Engineer: The target is D-aminoacyl-tRNA deacylase from Smittium: MRGILQKVNYAKVLENESTVLEIKEGVCVFVGISEKDVEKDVEYIAKKILGVRVFDHDSTSWKKSVFDCKKEVLCVPQVELLKEIKVGDQPEIPSPMAKGKAKNLYEKLIEKLSKLYDPTKVFSCEFGAKSDISMSNDGPVTIFLESQKATIIG

The starting nanobody, numbered sequentially, is: QVQLQESGGGLVQAGGSLRLSCAASGRTFSIKDMGWFRQAPGKEREFVAAIDWSSGITYDADSVKGRFAISRDNAKNTVYLQMNSLKPEDTAVYYCAAQETGYGRFRPETFDYWGQGTQVTVSS

Analyst: All structures and changes in binding here are computed, with no measurement to confirm them.

Engineer: What do the nanobody swaps Y59K, G104S and R107L do?

Analyst: They are predicted to impair binding, so the start remains the template. Originally, CDR2's Y59 lies against target S114 and K115, while in CDR3, G104 grazes target L21 and F123, and R107 forms a salt bridge with target E72. Leucine cannot form that bridge, but the variant has no reliable placement, leaving the cause open.

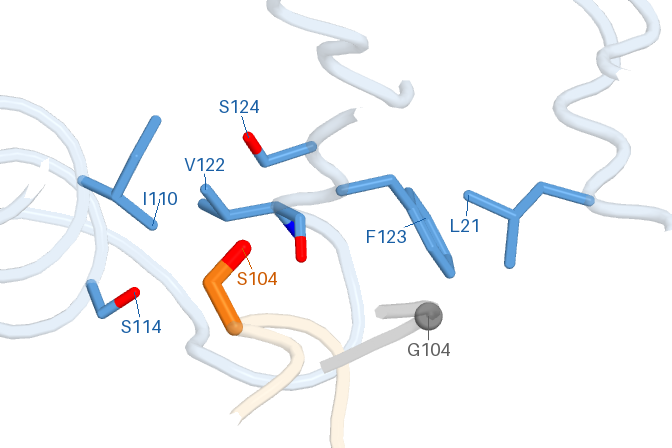
G104S overlaid on the earlier pose near target L21 and F123, with the old side chain gray, the new orange and target residues blue. Throughout, dashed lines are the polar contacts of just the one model drawn; some don't hold up in repeat predictions, and the text doesn't count them.

Engineer: What about D52S, I57V and T58E in CDR2?

Analyst: This design is predicted to bind more tightly and becomes the template. Serine removes a negative charge beside target E111, plausibly easing repulsion, and binder S55 gains a hydrogen bond to that glutamate. V57 still touches target E111, and E58 preserves the backbone hydrogen bond to target K115.

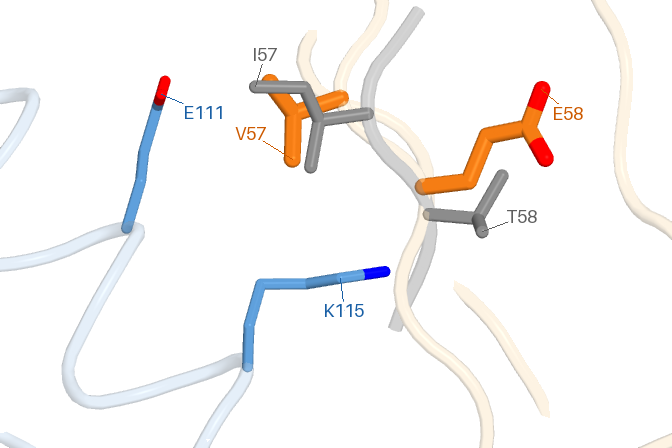
I57V and T58E beside target E111 and K115.

Engineer: And V57I, G104E and R105G?

Analyst: Predicted binding is greatly diminished, with no dependable pose. In the template, CDR3's R105 rests against target I110 and V122, bonding backbone to backbone with the latter. Glycine may loosen that stretch, and glutamate may crowd position 104.

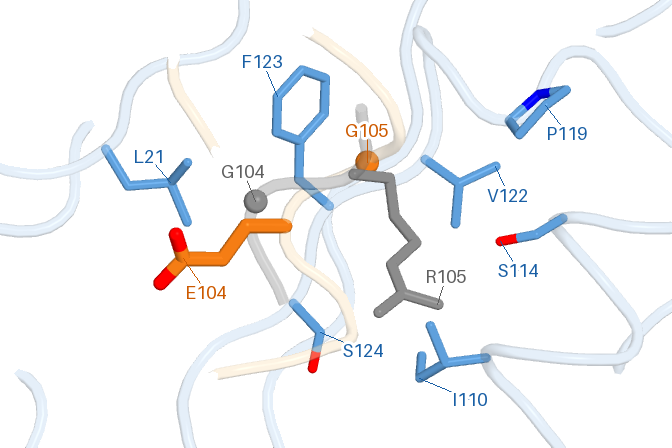
R105G and G104E near target L21, I110 and V122.

Engineer: How do S52V, V57A and F106L fare?

Analyst: The variant is predicted to bind far more weakly, and its position is uncertain. The swaps trim side chains that meet target E111 and P119, and put a nonpolar group at 52, near that glutamate. Any could contribute.

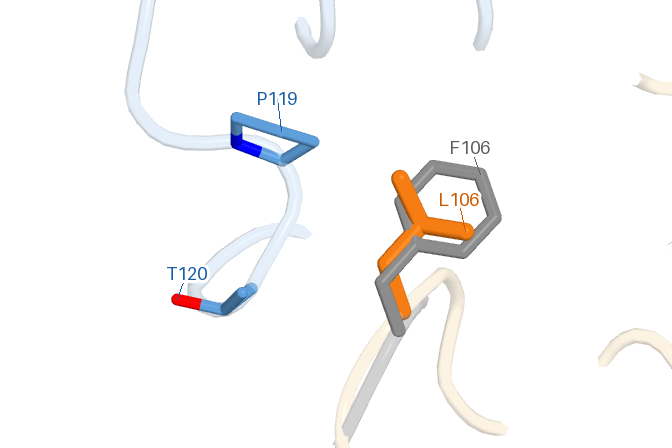
F106L near target P119 and T120.

Engineer: Next come T101N and G102W in CDR3.

Analyst: They are predicted to boost binding greatly, giving a new template. Position 101 makes no lasting contact either way. Where glycine also made none, W102 lies across target E107, I110 and E111 and forms a backbone hydrogen bond with target S124, so the large ring is the likely contributor. Binder S52 and Y59 gain hydrogen bonds to target E111, while R105 leaves target V122.

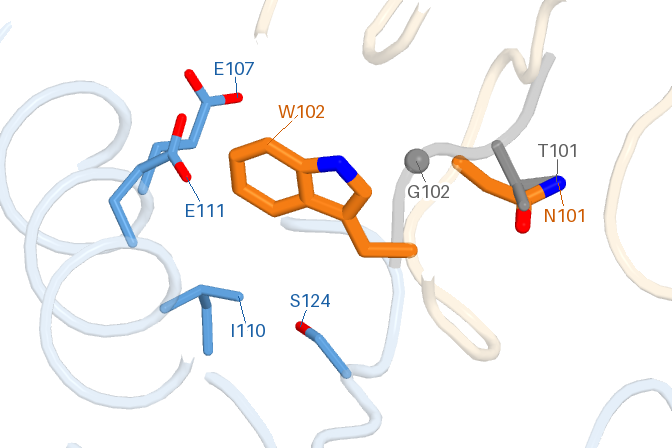
G102W and T101N with target E107, I110, E111 and S124.

Engineer: What happens with R105W and F106M?

Analyst: Binding is predicted to be severely impaired, and the pose becomes unclear. Template R105 now forms a salt bridge with target E111 and a hydrogen bond with target S114. Tryptophan lacks the charge, and methionine removes the ring against target P119.

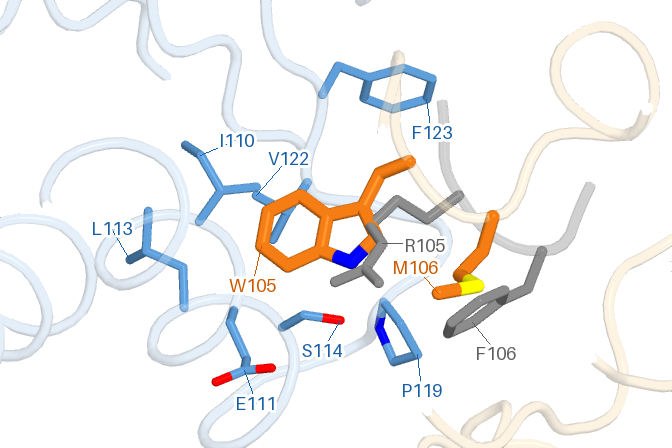
R105W and F106M near target E111, S114 and P119.

Engineer: And S55L with R107K?

Analyst: The pair is predicted to improve binding and joins the template. CDR2's position 55 trades its hydrogen bond to target E111 for leucine contact with target E107 and K108, probably along their carbon stems. Binder S54 gains a hydrogen bond to target E107. K107 still touches target T120 but lacks arginine's bridge to target E72, which appears dispensable here.

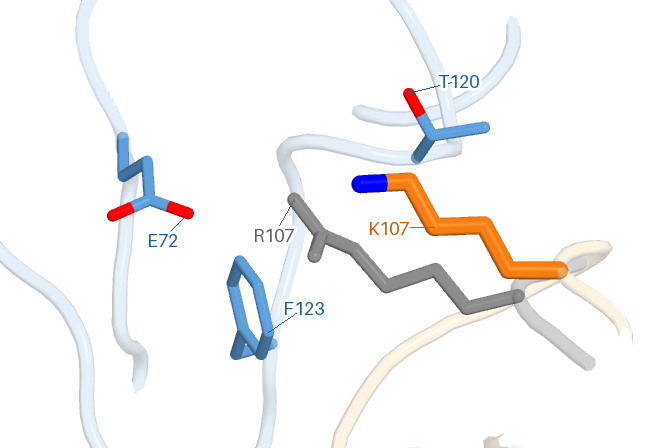
R107K with target E72, T120 and F123.

Engineer: What follows from L55F, E100D and Y103I?

Analyst: Much weaker binding is predicted. In CDR3, Y103 hydrogen-bonds to target E15 and touches target V20 and L21; isoleucine retains only L21. D100 loses a faint contact with target E126. F55 reaches more of the target helix, but binder S54 loses its hydrogen bond. The lost polar contacts may outweigh the added surface.

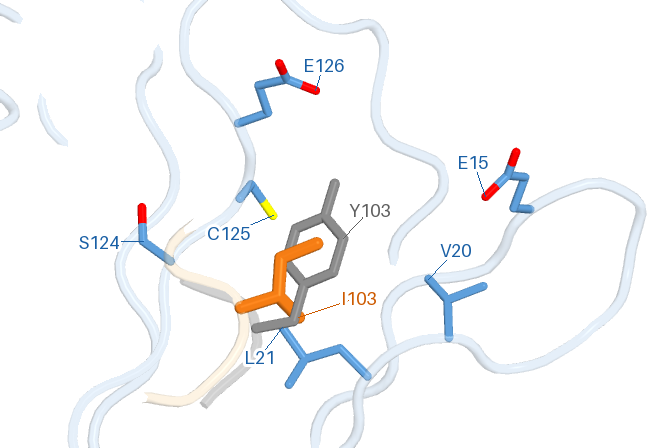
Y103I near target E15, V20 and L21.

Engineer: How about K32Y, Y59N and W102N?

Analyst: These are predicted to diminish binding sharply, with no settled arrangement. They remove the charge that pairs CDR1's K32 with target E107, plus the rings at 59 and 102 that cover the target helix, so the cause is ambiguous.

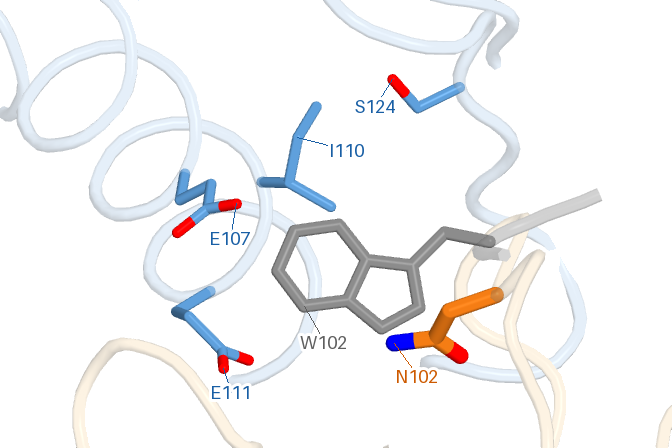
W102N superimposed on the earlier pose near target E107, I110 and E111.

Engineer: What do S52G, L55P and K107A give?

Analyst: The result is predicted to bind far more weakly and cannot be placed reliably. Glycine lacks the hydroxyl that bonds to target E111, proline may distort CDR2, and alanine may fall short of target T120.

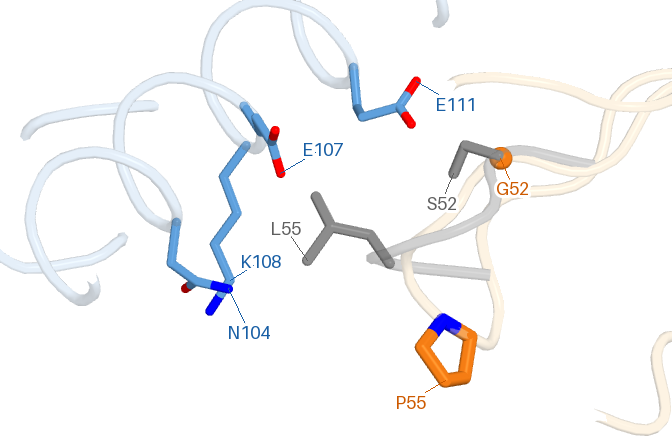
L55P and S52G overlaid on the earlier pose near target E107, K108 and E111.

Engineer: And S54V with R105T?

Analyst: They are predicted to impair binding heavily, leaving the pose in doubt. Valine cannot replace serine's hydrogen bond to target E107, nor threonine arginine's salt bridge to target E111. Both glutamates plausibly lose partners.

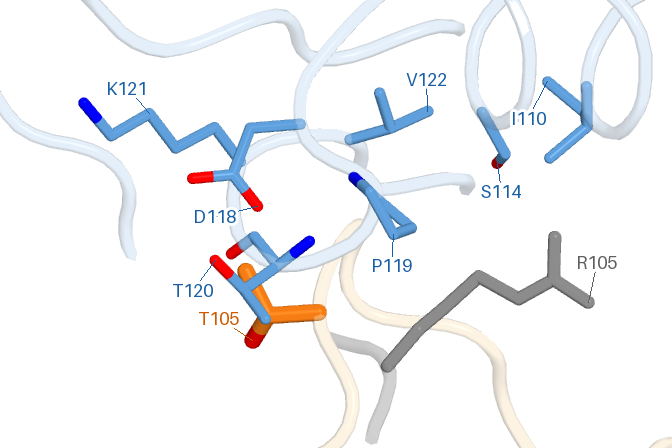
R105T set on the earlier pose near target I110, S114 and V122.

Engineer: What about Y59L and Y103D?

Analyst: Predicted binding is far weaker, with no trustworthy pose. Leucine lacks the hydroxyl for target E111, while aspartate could repel target E15, which the tyrosine at 103 bonds to.

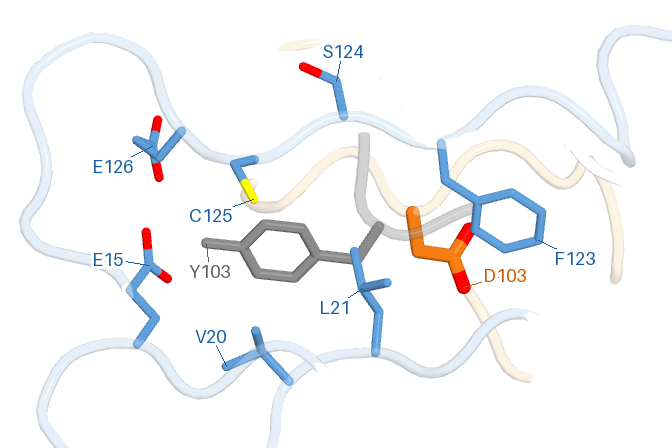
Y103D overlaid on the earlier pose near target E15, V20 and L21.

Engineer: How does the step with L55I and Y59N go?

Analyst: It is predicted to diminish binding greatly. I55 still meets target E107 and K108. N59 keeps the hydrogen bond to target E111 but loses tyrosine's close fit against target E111, S114 and K115. That suggests the ring matters beyond its hydroxyl, though isoleucine's branching could also contribute.

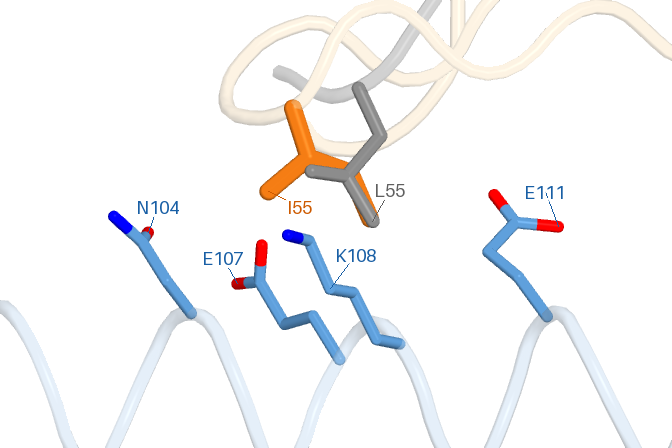
L55I beside target E107 and K108.

Engineer: And Y59E with Y103W?

Analyst: This variant is predicted to bind much more weakly, its placement unresolved. Glutamate brings negative charge toward target E111, and tryptophan, though aromatic, may fit poorly beside target E15, V20 and L21.

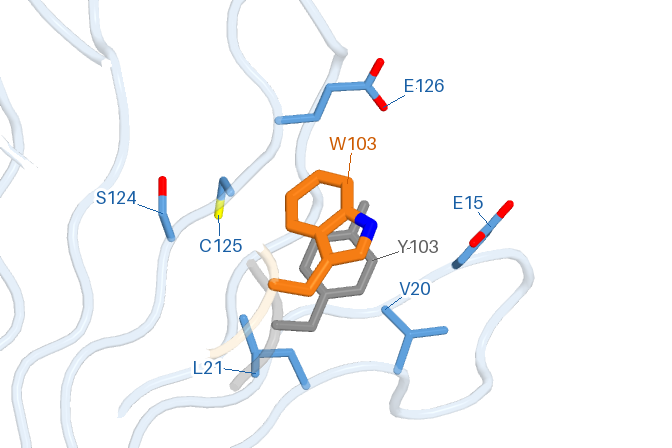
Y103W near target E15, V20 and L21.

Engineer: What comes of V57I, Y103D and G104S?

Analyst: Binding is predicted to be strongly impaired, without a credible pose. Aspartate again replaces the partner of target E15, isoleucine adds bulk by target E111, and serine may crowd the spot where glycine skims target V122 and F123.

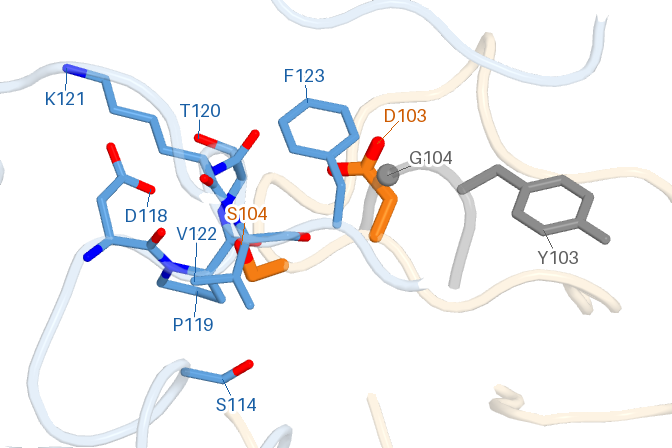
Y103D and G104S placed on the earlier pose, with target V122 and F123.

Engineer: Next are S54K, L55S and K107P.

Analyst: They too are predicted to diminish binding greatly, and the pose is uncertain. Lysine could in principle pair with target E107, but serine gives up leucine's nonpolar surface, and proline constrains CDR3 near target T120.

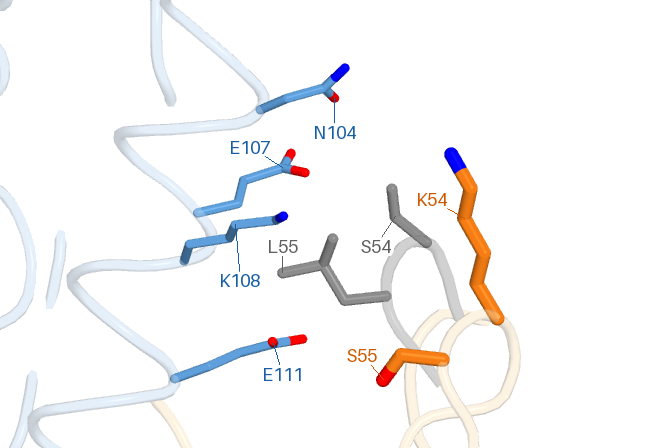
L55S and S54K near target E107 and K108.

Engineer: What about L55S with W102Y?

Analyst: The design is predicted to bind far more weakly. Y102 keeps contact with target E107 and the backbone bond to target S124, but loses target I110 and E111. S55 exchanges leucine's contacts for a hydrogen bond to target E111, while binder S54, Y59 and R105 lose their bonds to the helix glutamates. New CDR3 backbone bonds to target V122 and S124 apparently cannot compensate.

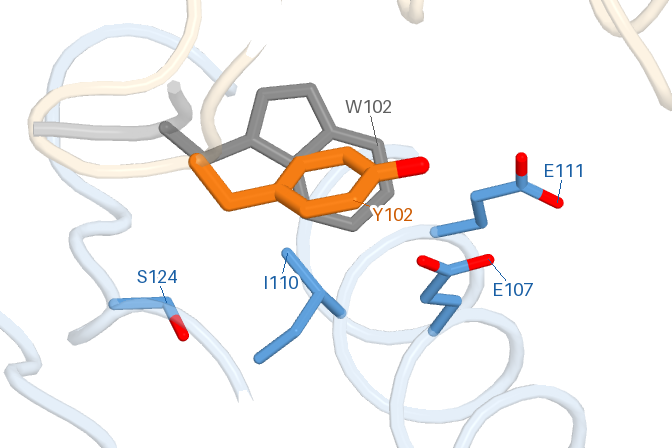
W102Y with target E107, I110, E111 and S124.

Engineer: And L55M with Y59S?

Analyst: These are predicted to impair binding severely, with no clear placement. Methionine is nonpolar but more flexible than leucine, and serine probably cannot span target E111, S114 and K115 as tyrosine does.

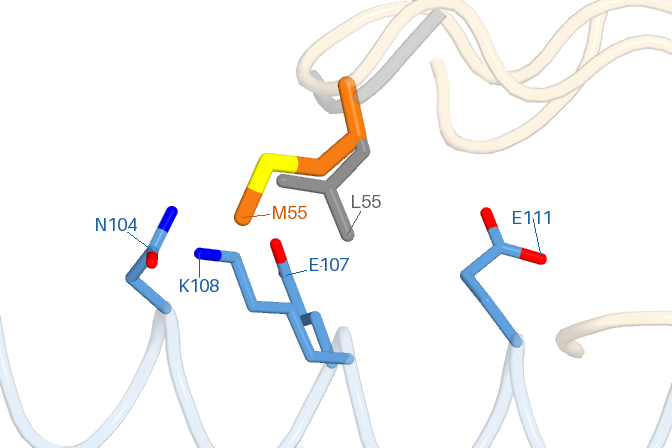
L55M overlaid on the earlier pose near target E107 and K108.

Engineer: Which design comes out best?

Analyst: The template carrying D52S, S55L, I57V, T58E, T101N, G102W and R107K has a confidently modelled interface and is predicted to bind far more tightly than the start: QVQLQESGGGLVQAGGSLRLSCAASGRTFSIKDMGWFRQAPGKEREFVAAISWSLGVEYDADSVKGRFAISRDNAKNTVYLQMNSLKPEDTAVYYCAAQENWYGRFKPETFDYWGQGTQVTVSS

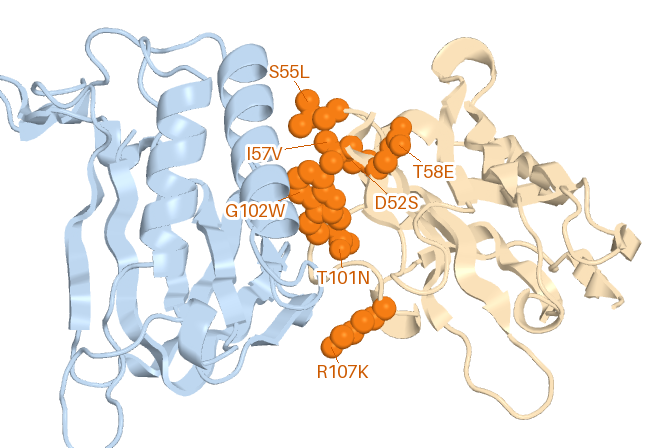
The final complex, with target pale blue, binder pale orange and changed side chains as orange spheres.

Engineer: So what does this target want?

Analyst: The predictions favor covering its helix from E107 to K115 with tryptophan at binder position 102, tyrosine at 59 and leucine at 55. Target E107 and E111 suit hydrogen-bond donors and positive charges, supplied by binder S52, S54, K32 and R105. Beside the helix, binder Y103 offers a ring and hydroxyl to target E15, V20 and L21, while F106 and K107 meet target P119 and T120.

They disfavor adding negative charge near target E111 or E15, replacing those aromatic rings, enlarging binder G104 or putting proline in the contact loops. Since every step combines swaps, these preferences for individual positions remain inferences.